# Mutating a nanobody against a plasmid stabilization protein

The target, a plasmid stabilization system protein from a mine drainage metagenome: MATLRFTAPAREDLRALYAFIAADGPDRARTFAEKIYARCMLLTTHPLAGRARPEFSFVDQGLRSLPVRPIIVFYRYDELLDVVDIVRVVDGRRDLHTLFAD

The starting nanobody: QVQLVESGGGLVQAGGSLRLSCAASGSTSGIFMTGWYRQAPGKQRELVAVIFSEGYTEYADSVEGRSTISSDNAKNTVYLQLSSLKPEDTAVYYCNAKAEPGGDLFDVIDYWGQGTQVTVSS

Folding the sequences together gives this model.
Amino acid sequence: MATLRFTAPAREDLRALYAFIAADGPDRARTFAEKIYARCMLLTTHPLAGRARPEFSFVDQGLRSLPVRPIIVFYRYDELLDVVDIVRVVDGRRDLHTLFAD
Amino acid sequence: QVQLVESGGGLVQAGGSLRLSCAASGSTSGIFMTGWYRQAPGKQRELVAVIFSEGYTEYADSVEGRSTISSDNAKNTVYLQLSSLKPEDTAVYYCNAKAEPGGDLFDVIDYWGQGTQVTVSS
Repeated sequence: MATLRFTAPAREDLRALYAFIAADGPDRARTFAEKIYARCMLLTTHPLAGRARPEFSFVDQGLRSLPVRPIIVFYRYDELLDVVDIVRVVDGRRDLHTLFAD
Repeated sequence: QVQLVESGGGLVQAGGSLRLSCAASGSTSGIFMTGWYRQAPGKQRELVAVIFSEGYTEYADSVEGRSTISSDNAKNTVYLQLSSLKPEDTAVYYCNAKAEPGGDLFDVIDYWGQGTQVTVSS
């Protein structure tokens, strides 16, 4: 079973999403955050379950995505360390190409 | 501190059912998620199912449709009902609880039970 980690950008993404949703309803924000966490936990057993994203390889080789509608979770799997790194957690309706430019 | 005790394992024929129990004691108010894992001989431990304190659940594909995770908060107990059991389900089943002492879902404390053996005969 792989180790699950959240990068600093991914933690910031989740906090921002939580705050945005919580403005409408704190219970809804918590339920959504739990859903994202649970889906990420399933990657610890099936780290290659997400879609490969080679179009972003110039930014992050081995990047994969897992949809949690309307959100997309971006992650990578380090086979040597057996680690799933959650890299970003973003609204899939955004222009994804601008996401990986600073 | 949290202590977890699993029970309900045993020998069952293929096609049968079992209900596993995970009883939690100690400082249980900080637990936000409880899960069942299993480890077959010579294999890595794998996630089976999780339940959050608000009742949201998720299942691994290998047991979806054949398992139900549930909680009885009055008893501080989480159950895993397994049905249509196959020899491939033979494993030690472990209960895990996750607590968030600082409210940060990313840095959690894991508590593990000792495990309960499930053996499915053909």

The site is mostly helical. The binder's CDR2 lies along target residues R30 to L42, with M33 of CDR1 and framework L47 nearby on target M41. CDR3 places F106 against target F6, R11, L14 and R15, flanked by salt bridges to the two arginines. Numbering is sequential along each chain, rather than by an antibody scheme.

All structures and binding outcomes here are computed predictions, not measurements. Each candidate is compared with the baseline, the best design so far.

## V50T

The V50T variant's predicted engagement with the target fades sharply. In CDR2, V50 only grazes target A38, and with threonine the model finds no reliable binding mode. So light a contact hardly explains this, though a hydroxyl may be unwelcome in nonpolar surroundings.

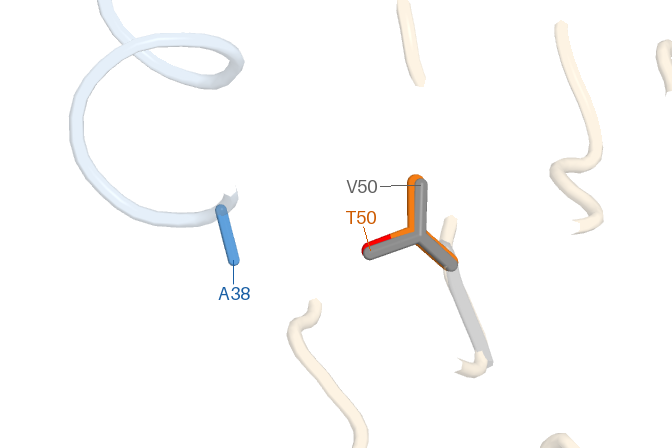
V50T overlaid on the earlier pose near target A38, with the old side chain gray, the new one orange and target residues blue. Throughout, dashed lines are the polar contacts of just the one model drawn; some don't hold up in repeat predictions, and the text doesn't count them.

## E54D

Our calculations indicate that E54D strongly disfavors complex formation. The CDR2 glutamate forms a salt bridge with target R30 but also sits near the like charge of target E34. The aspartate variant cannot be placed with confidence; perhaps a shorter acid balances that attraction and repulsion less well.

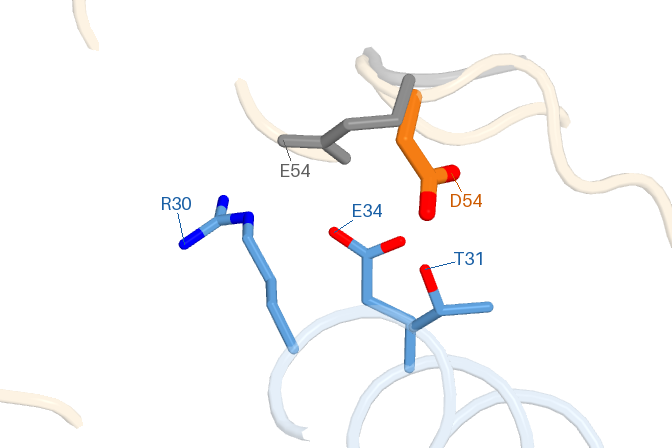
E54D overlaid on the earlier pose, with target R30, T31 and E34.

## V108T

Following V108T, the binder is predicted to bind more strongly. Both side chains at this CDR3 position merely brush target Y37, so the local contact offers no explanation. In the framework, E46 now meets target T45 and W112 meets target M1, while Q44 loses its hydrogen bond to M1. V108T enters the baseline.

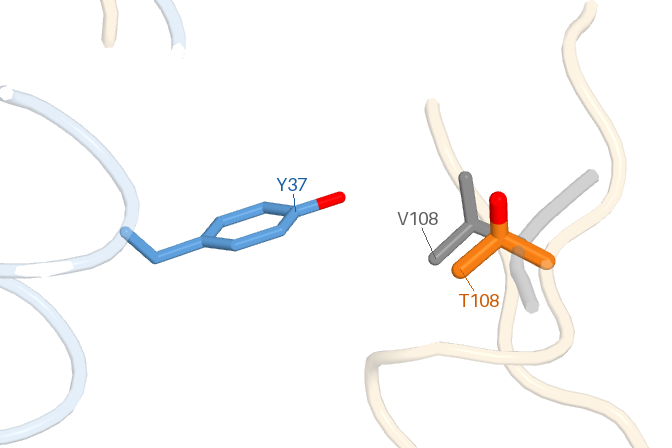
V108T with target Y37.

## Y56V

Incorporating Y56V is expected to reduce affinity. The CDR2 tyrosine rests on target E34 and K35, which valine scarcely reaches, and binder D107 loses its salt bridge to target R11. A ring probably covers the aliphatic stems of these charged residues better than a short, branched side chain.

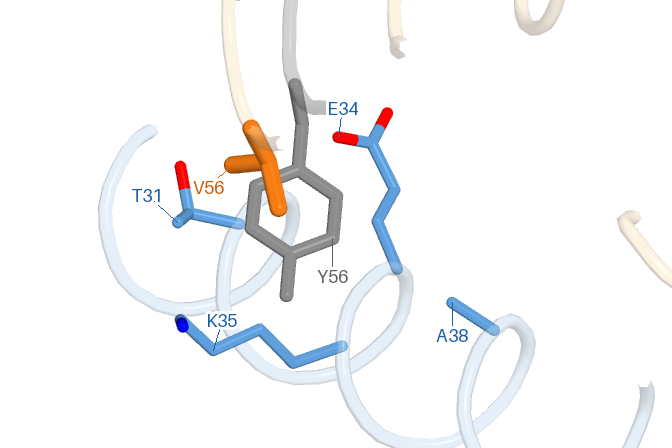
Y56V with target T31, E34, K35 and A38.

## E58Q

Compared with the baseline, E58Q produces much looser predicted binding. E58, in CDR2, lies against target A38, and the glutamine variant has no dependable pose. Since the two are nearly the same size, charge may matter, although no salt bridge accounts for it.

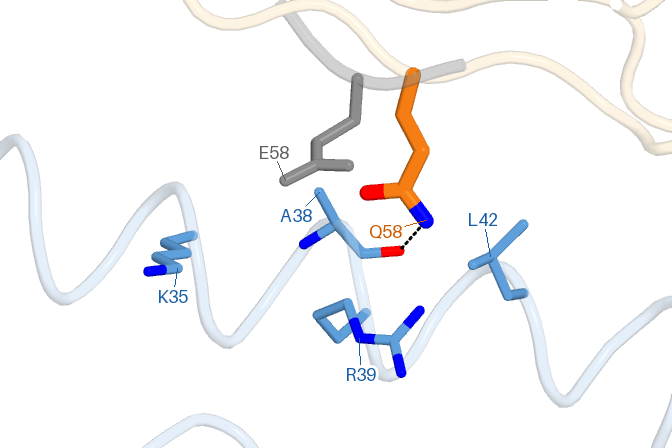
E58Q with target K35, A38, R39 and L42.

## Y56W

The Y56W variant's engagement likely weakens. Tryptophan keeps target K35 but trades E34 for A38. Binder L47 loses its hold on target M41 and T45, and binder F52 leaves target Y37, suggesting that the larger ring disturbs how its neighbors sit.

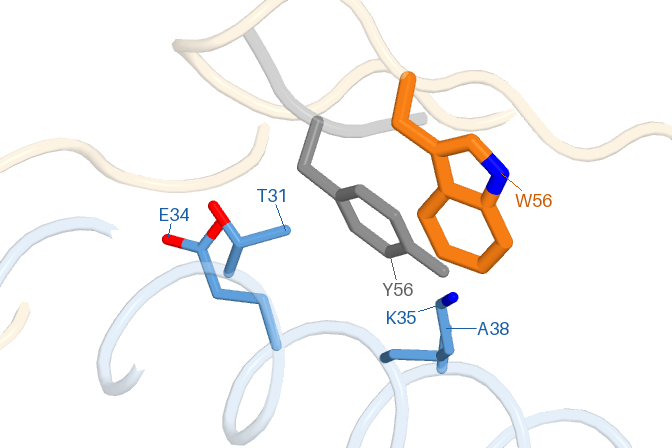
Y56W with target T31, E34, K35 and A38.

## L105M

Our calculations indicate that L105M favors complex formation. In CDR3, leucine makes only glancing contact with target Y37, whereas methionine packs against it and adds a hydrogen bond through the backbone. The flexible, unbranched side chain plausibly fits the ring better. L105M joins V108T in the baseline.

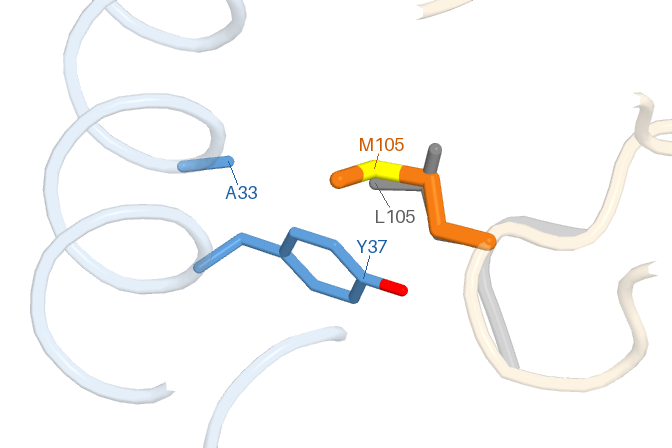
L105M with target A33 and Y37.

## F106W

Following F106W, the modelled binding is weaker. F106 sits against target F6, R11 and L14; tryptophan gives up R11 and extends to A33 and Y37. Binder M105 loses its hydrogen bond to target Y37, so the bigger ring may be crowding its neighbor.

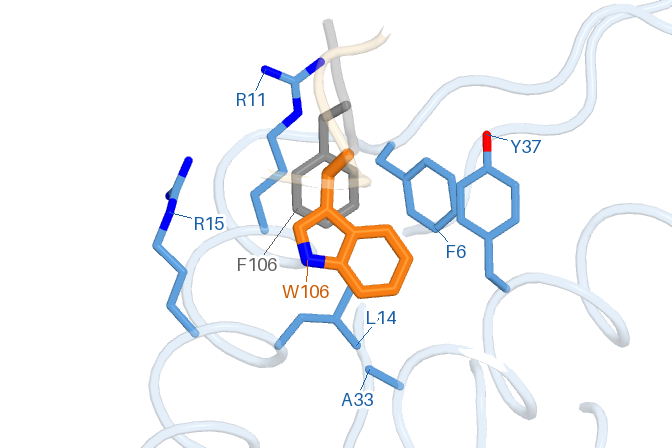
F106W with target F6, R11, L14, R15, A33 and Y37.

## E54G

Incorporating E54G is expected to leave affinity about the same. By now E54 only leans on target R30, while remaining close to E34. Glycine removes that like-charge pairing and makes a backbone hydrogen bond to E34, and binder S53 bonds to R30. Gains and losses seem to cancel, and the baseline keeps E54.

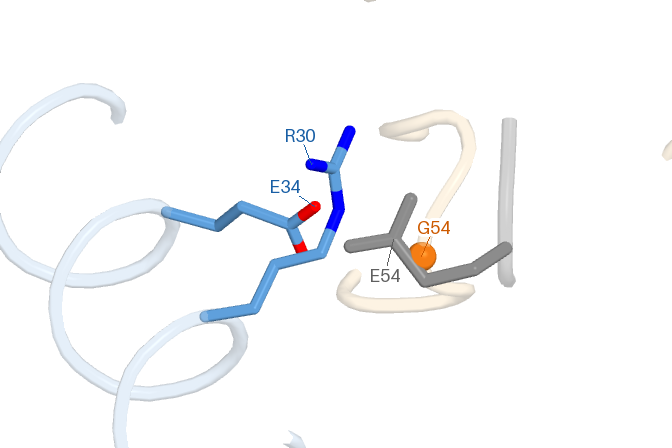
E54G with target R30 and E34.

## F32L

Set against the baseline, F32L produces tighter predicted binding. The CDR1 phenylalanine just skims target Y37, and leucine has no persistent target contact. Any benefit is presumably indirect, perhaps through loop shape, since the contacts do not explain it. F32L is carried forward.

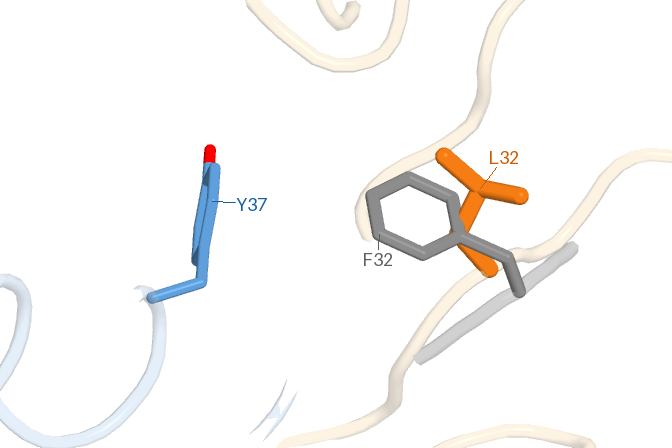
F32L with target Y37.

## F106W with L32 in place

On this baseline, the F106W variant's engagement likely fades. Tryptophan retains target F6, R11 and L14 while adding A33 and Y37. However, binder M105 no longer packs against target Y37, and the salt bridge from binder D107 to target R11 breaks. The added reach appears to come at the loop's expense.

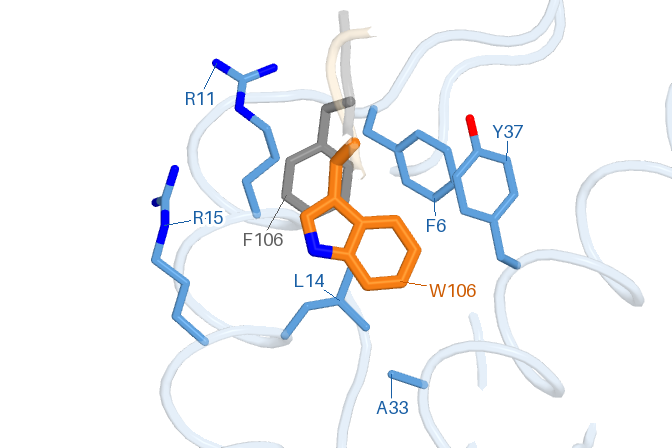
F106W with target F6, R11, L14, R15, A33 and Y37.

## E54G with L32 in place

Our calculations indicate that E54G now favors complex formation. In place of the glutamate's contact with target R30, both G54 and binder Y56 make backbone hydrogen bonds to target E34. Y56 also gains target A38, and binder E58 gains L42. Glycine seems to let CDR2 settle onto the helix, though its benefit depends on the surrounding sequence. E54G enters the baseline.

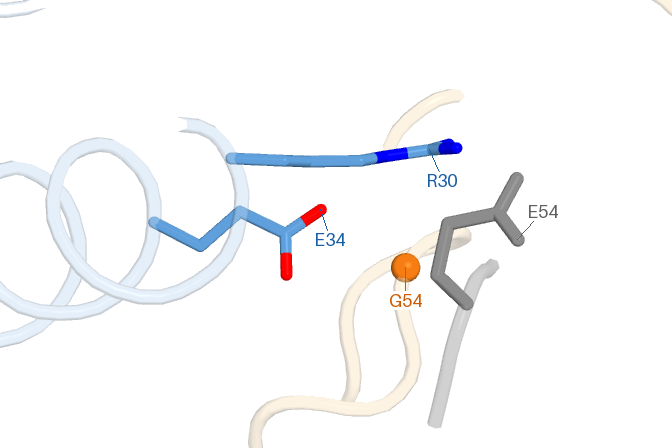
E54G with target R30 and E34.

## F106W with L32 and G54 in place

Following F106W, this binder too is predicted to bind more weakly. Tryptophan exchanges target R15 for A33 and Y37. Binder D104 takes over the R11 salt bridge from D107, but binder Y56 and M105 lose their backbone hydrogen bonds. In every background, tryptophan reaches target Y37 and M105 loses a contact there, which suggests competition for space.

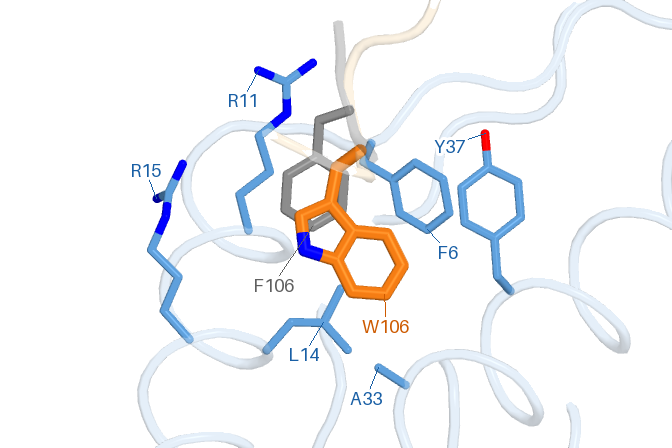
F106W with target F6, R11, L14, R15, A33 and Y37.

## F52R

Incorporating F52R is expected to reduce affinity greatly. In CDR2, F52 spans target E34, Y37 and A38. Arginine turns toward E34, K35 and the T31 backbone, leaving the nonpolar patch, and binder G54 and Y56 both lose their hydrogen bonds to E34. Its new polar contact apparently cannot replace aromatic packing.

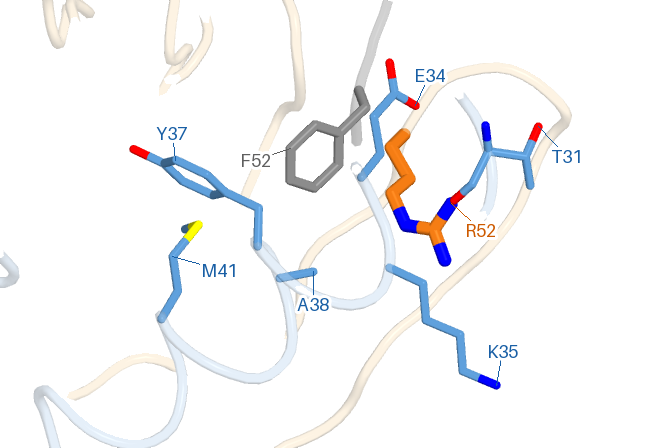
F52R with target T31, E34, K35, Y37, A38 and M41.

## D107Q

Relative to the baseline, D107Q produces roughly equivalent predicted binding. The CDR3 salt bridge to target R11 disappears and glutamine finds no lasting partner, while binder F106 picks up target Y37. Either the bridge contributes little or the new packing compensates. D107 stays.

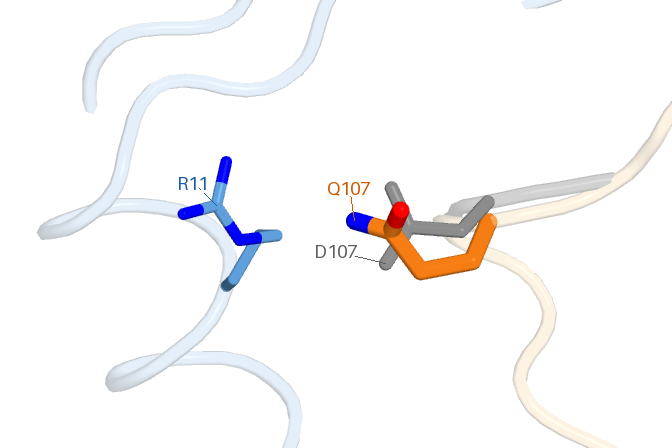
D107Q with target R11.

## Y56S

The Y56S variant's predicted engagement falls steeply. Serine hydrogen bonds to target E34 but cannot cover K35 and A38 as tyrosine does. Binder G54 also loses its bond to E34, and binder E58 leaves target L42. Taken with valine and tryptophan, this suggests that the position needs a ring of tyrosine's size.

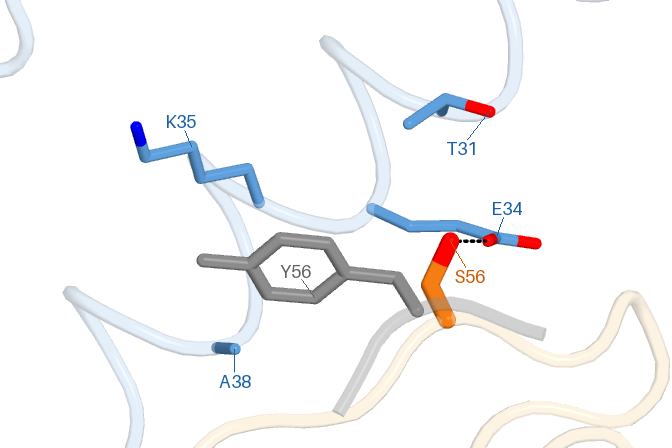
Y56S with target T31, E34, K35 and A38.

## D107E

Our calculations indicate that D107E is about neutral toward complex formation. The longer acid keeps the salt bridge to target R11. As with glutamine, the position seems tolerant, and the baseline is unchanged.

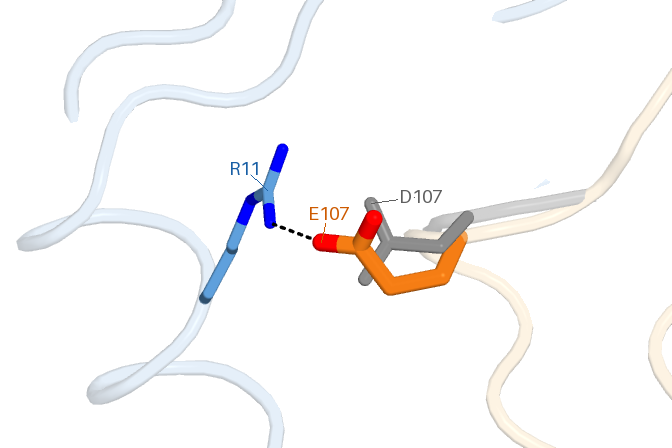
D107E with target R11.

## G54D

Following G54D, the binder is predicted to bind far more weakly. Aspartate forms a salt bridge with target R30 but puts negative charge back beside E34. Both CDR2 backbone bonds to E34 go, as does packing of binder V50 on target M41 and binder F52 on target Y37. As with E54D, a short acid here probably costs more than R30 repays.

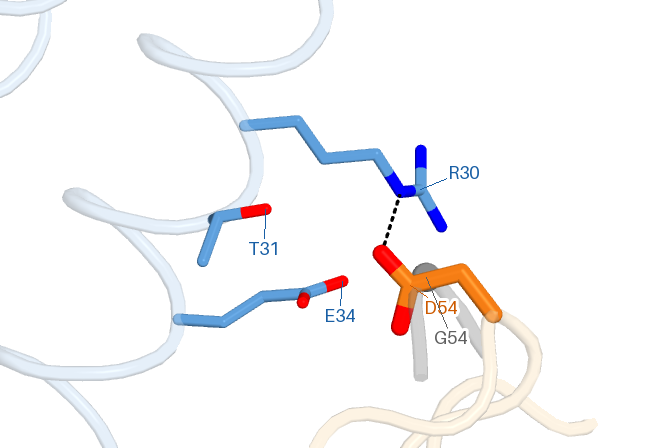
G54D with target R30, T31 and E34.

## The resulting design

The best design carries F32L, E54G, L105M and V108T. It has a confidently modelled interface and is predicted to bind far better than the starting nanobody.

Its sequence: QVQLVESGGGLVQAGGSLRLSCAASGSTSGILMTGWYRQAPGKQRELVAVIFSGGYTEYADSVEGRSTISSDNAKNTVYLQLSSLKPEDTAVYYCNAKAEPGGDMFDTIDYWGQGTQVTVSS

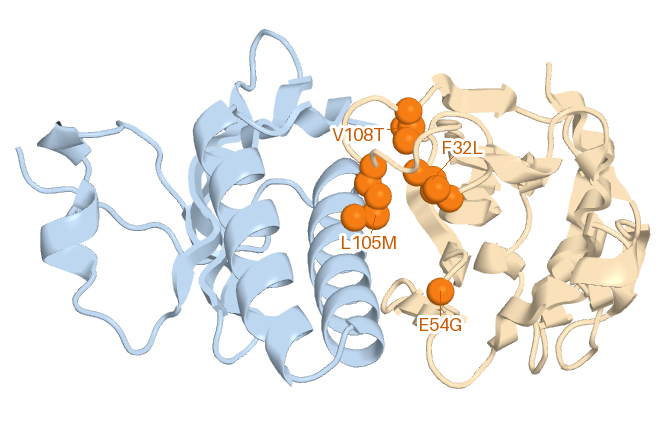
The final complex, with the target pale blue, the binder pale orange and the side chains that differ from the start as orange spheres.

## What this target wants from a binder

The predictions favor close packing along the target helix from E34 to L42. On the binder, that means phenylalanine at 52 over target Y37 and A38, tyrosine at 56 over target E34 and K35, and glycine at 54, which allows backbone hydrogen bonding to E34. Valine at 50 and glutamate at 58 are worth keeping, as even conservative replacements lose the modelled pose. Binder M33 and L47 also cover target M41, though neither is tested.

In CDR3, the predictions favor methionine at 105 against target Y37 and phenylalanine at 106 against target F6, R11, L14 and R15. Position 107 accepts aspartate, glutamate or glutamine, so its salt bridge looks optional. Leucine at 32 and threonine at 108 are preferred despite having little direct contact.

They argue against aspartate at 54, arginine at 52, small side chains at 56, and tryptophan at either 56 or 106. Extra bulk or a new polar contact does not appear to pay here when it displaces the neighbors' packing and backbone hydrogen bonds.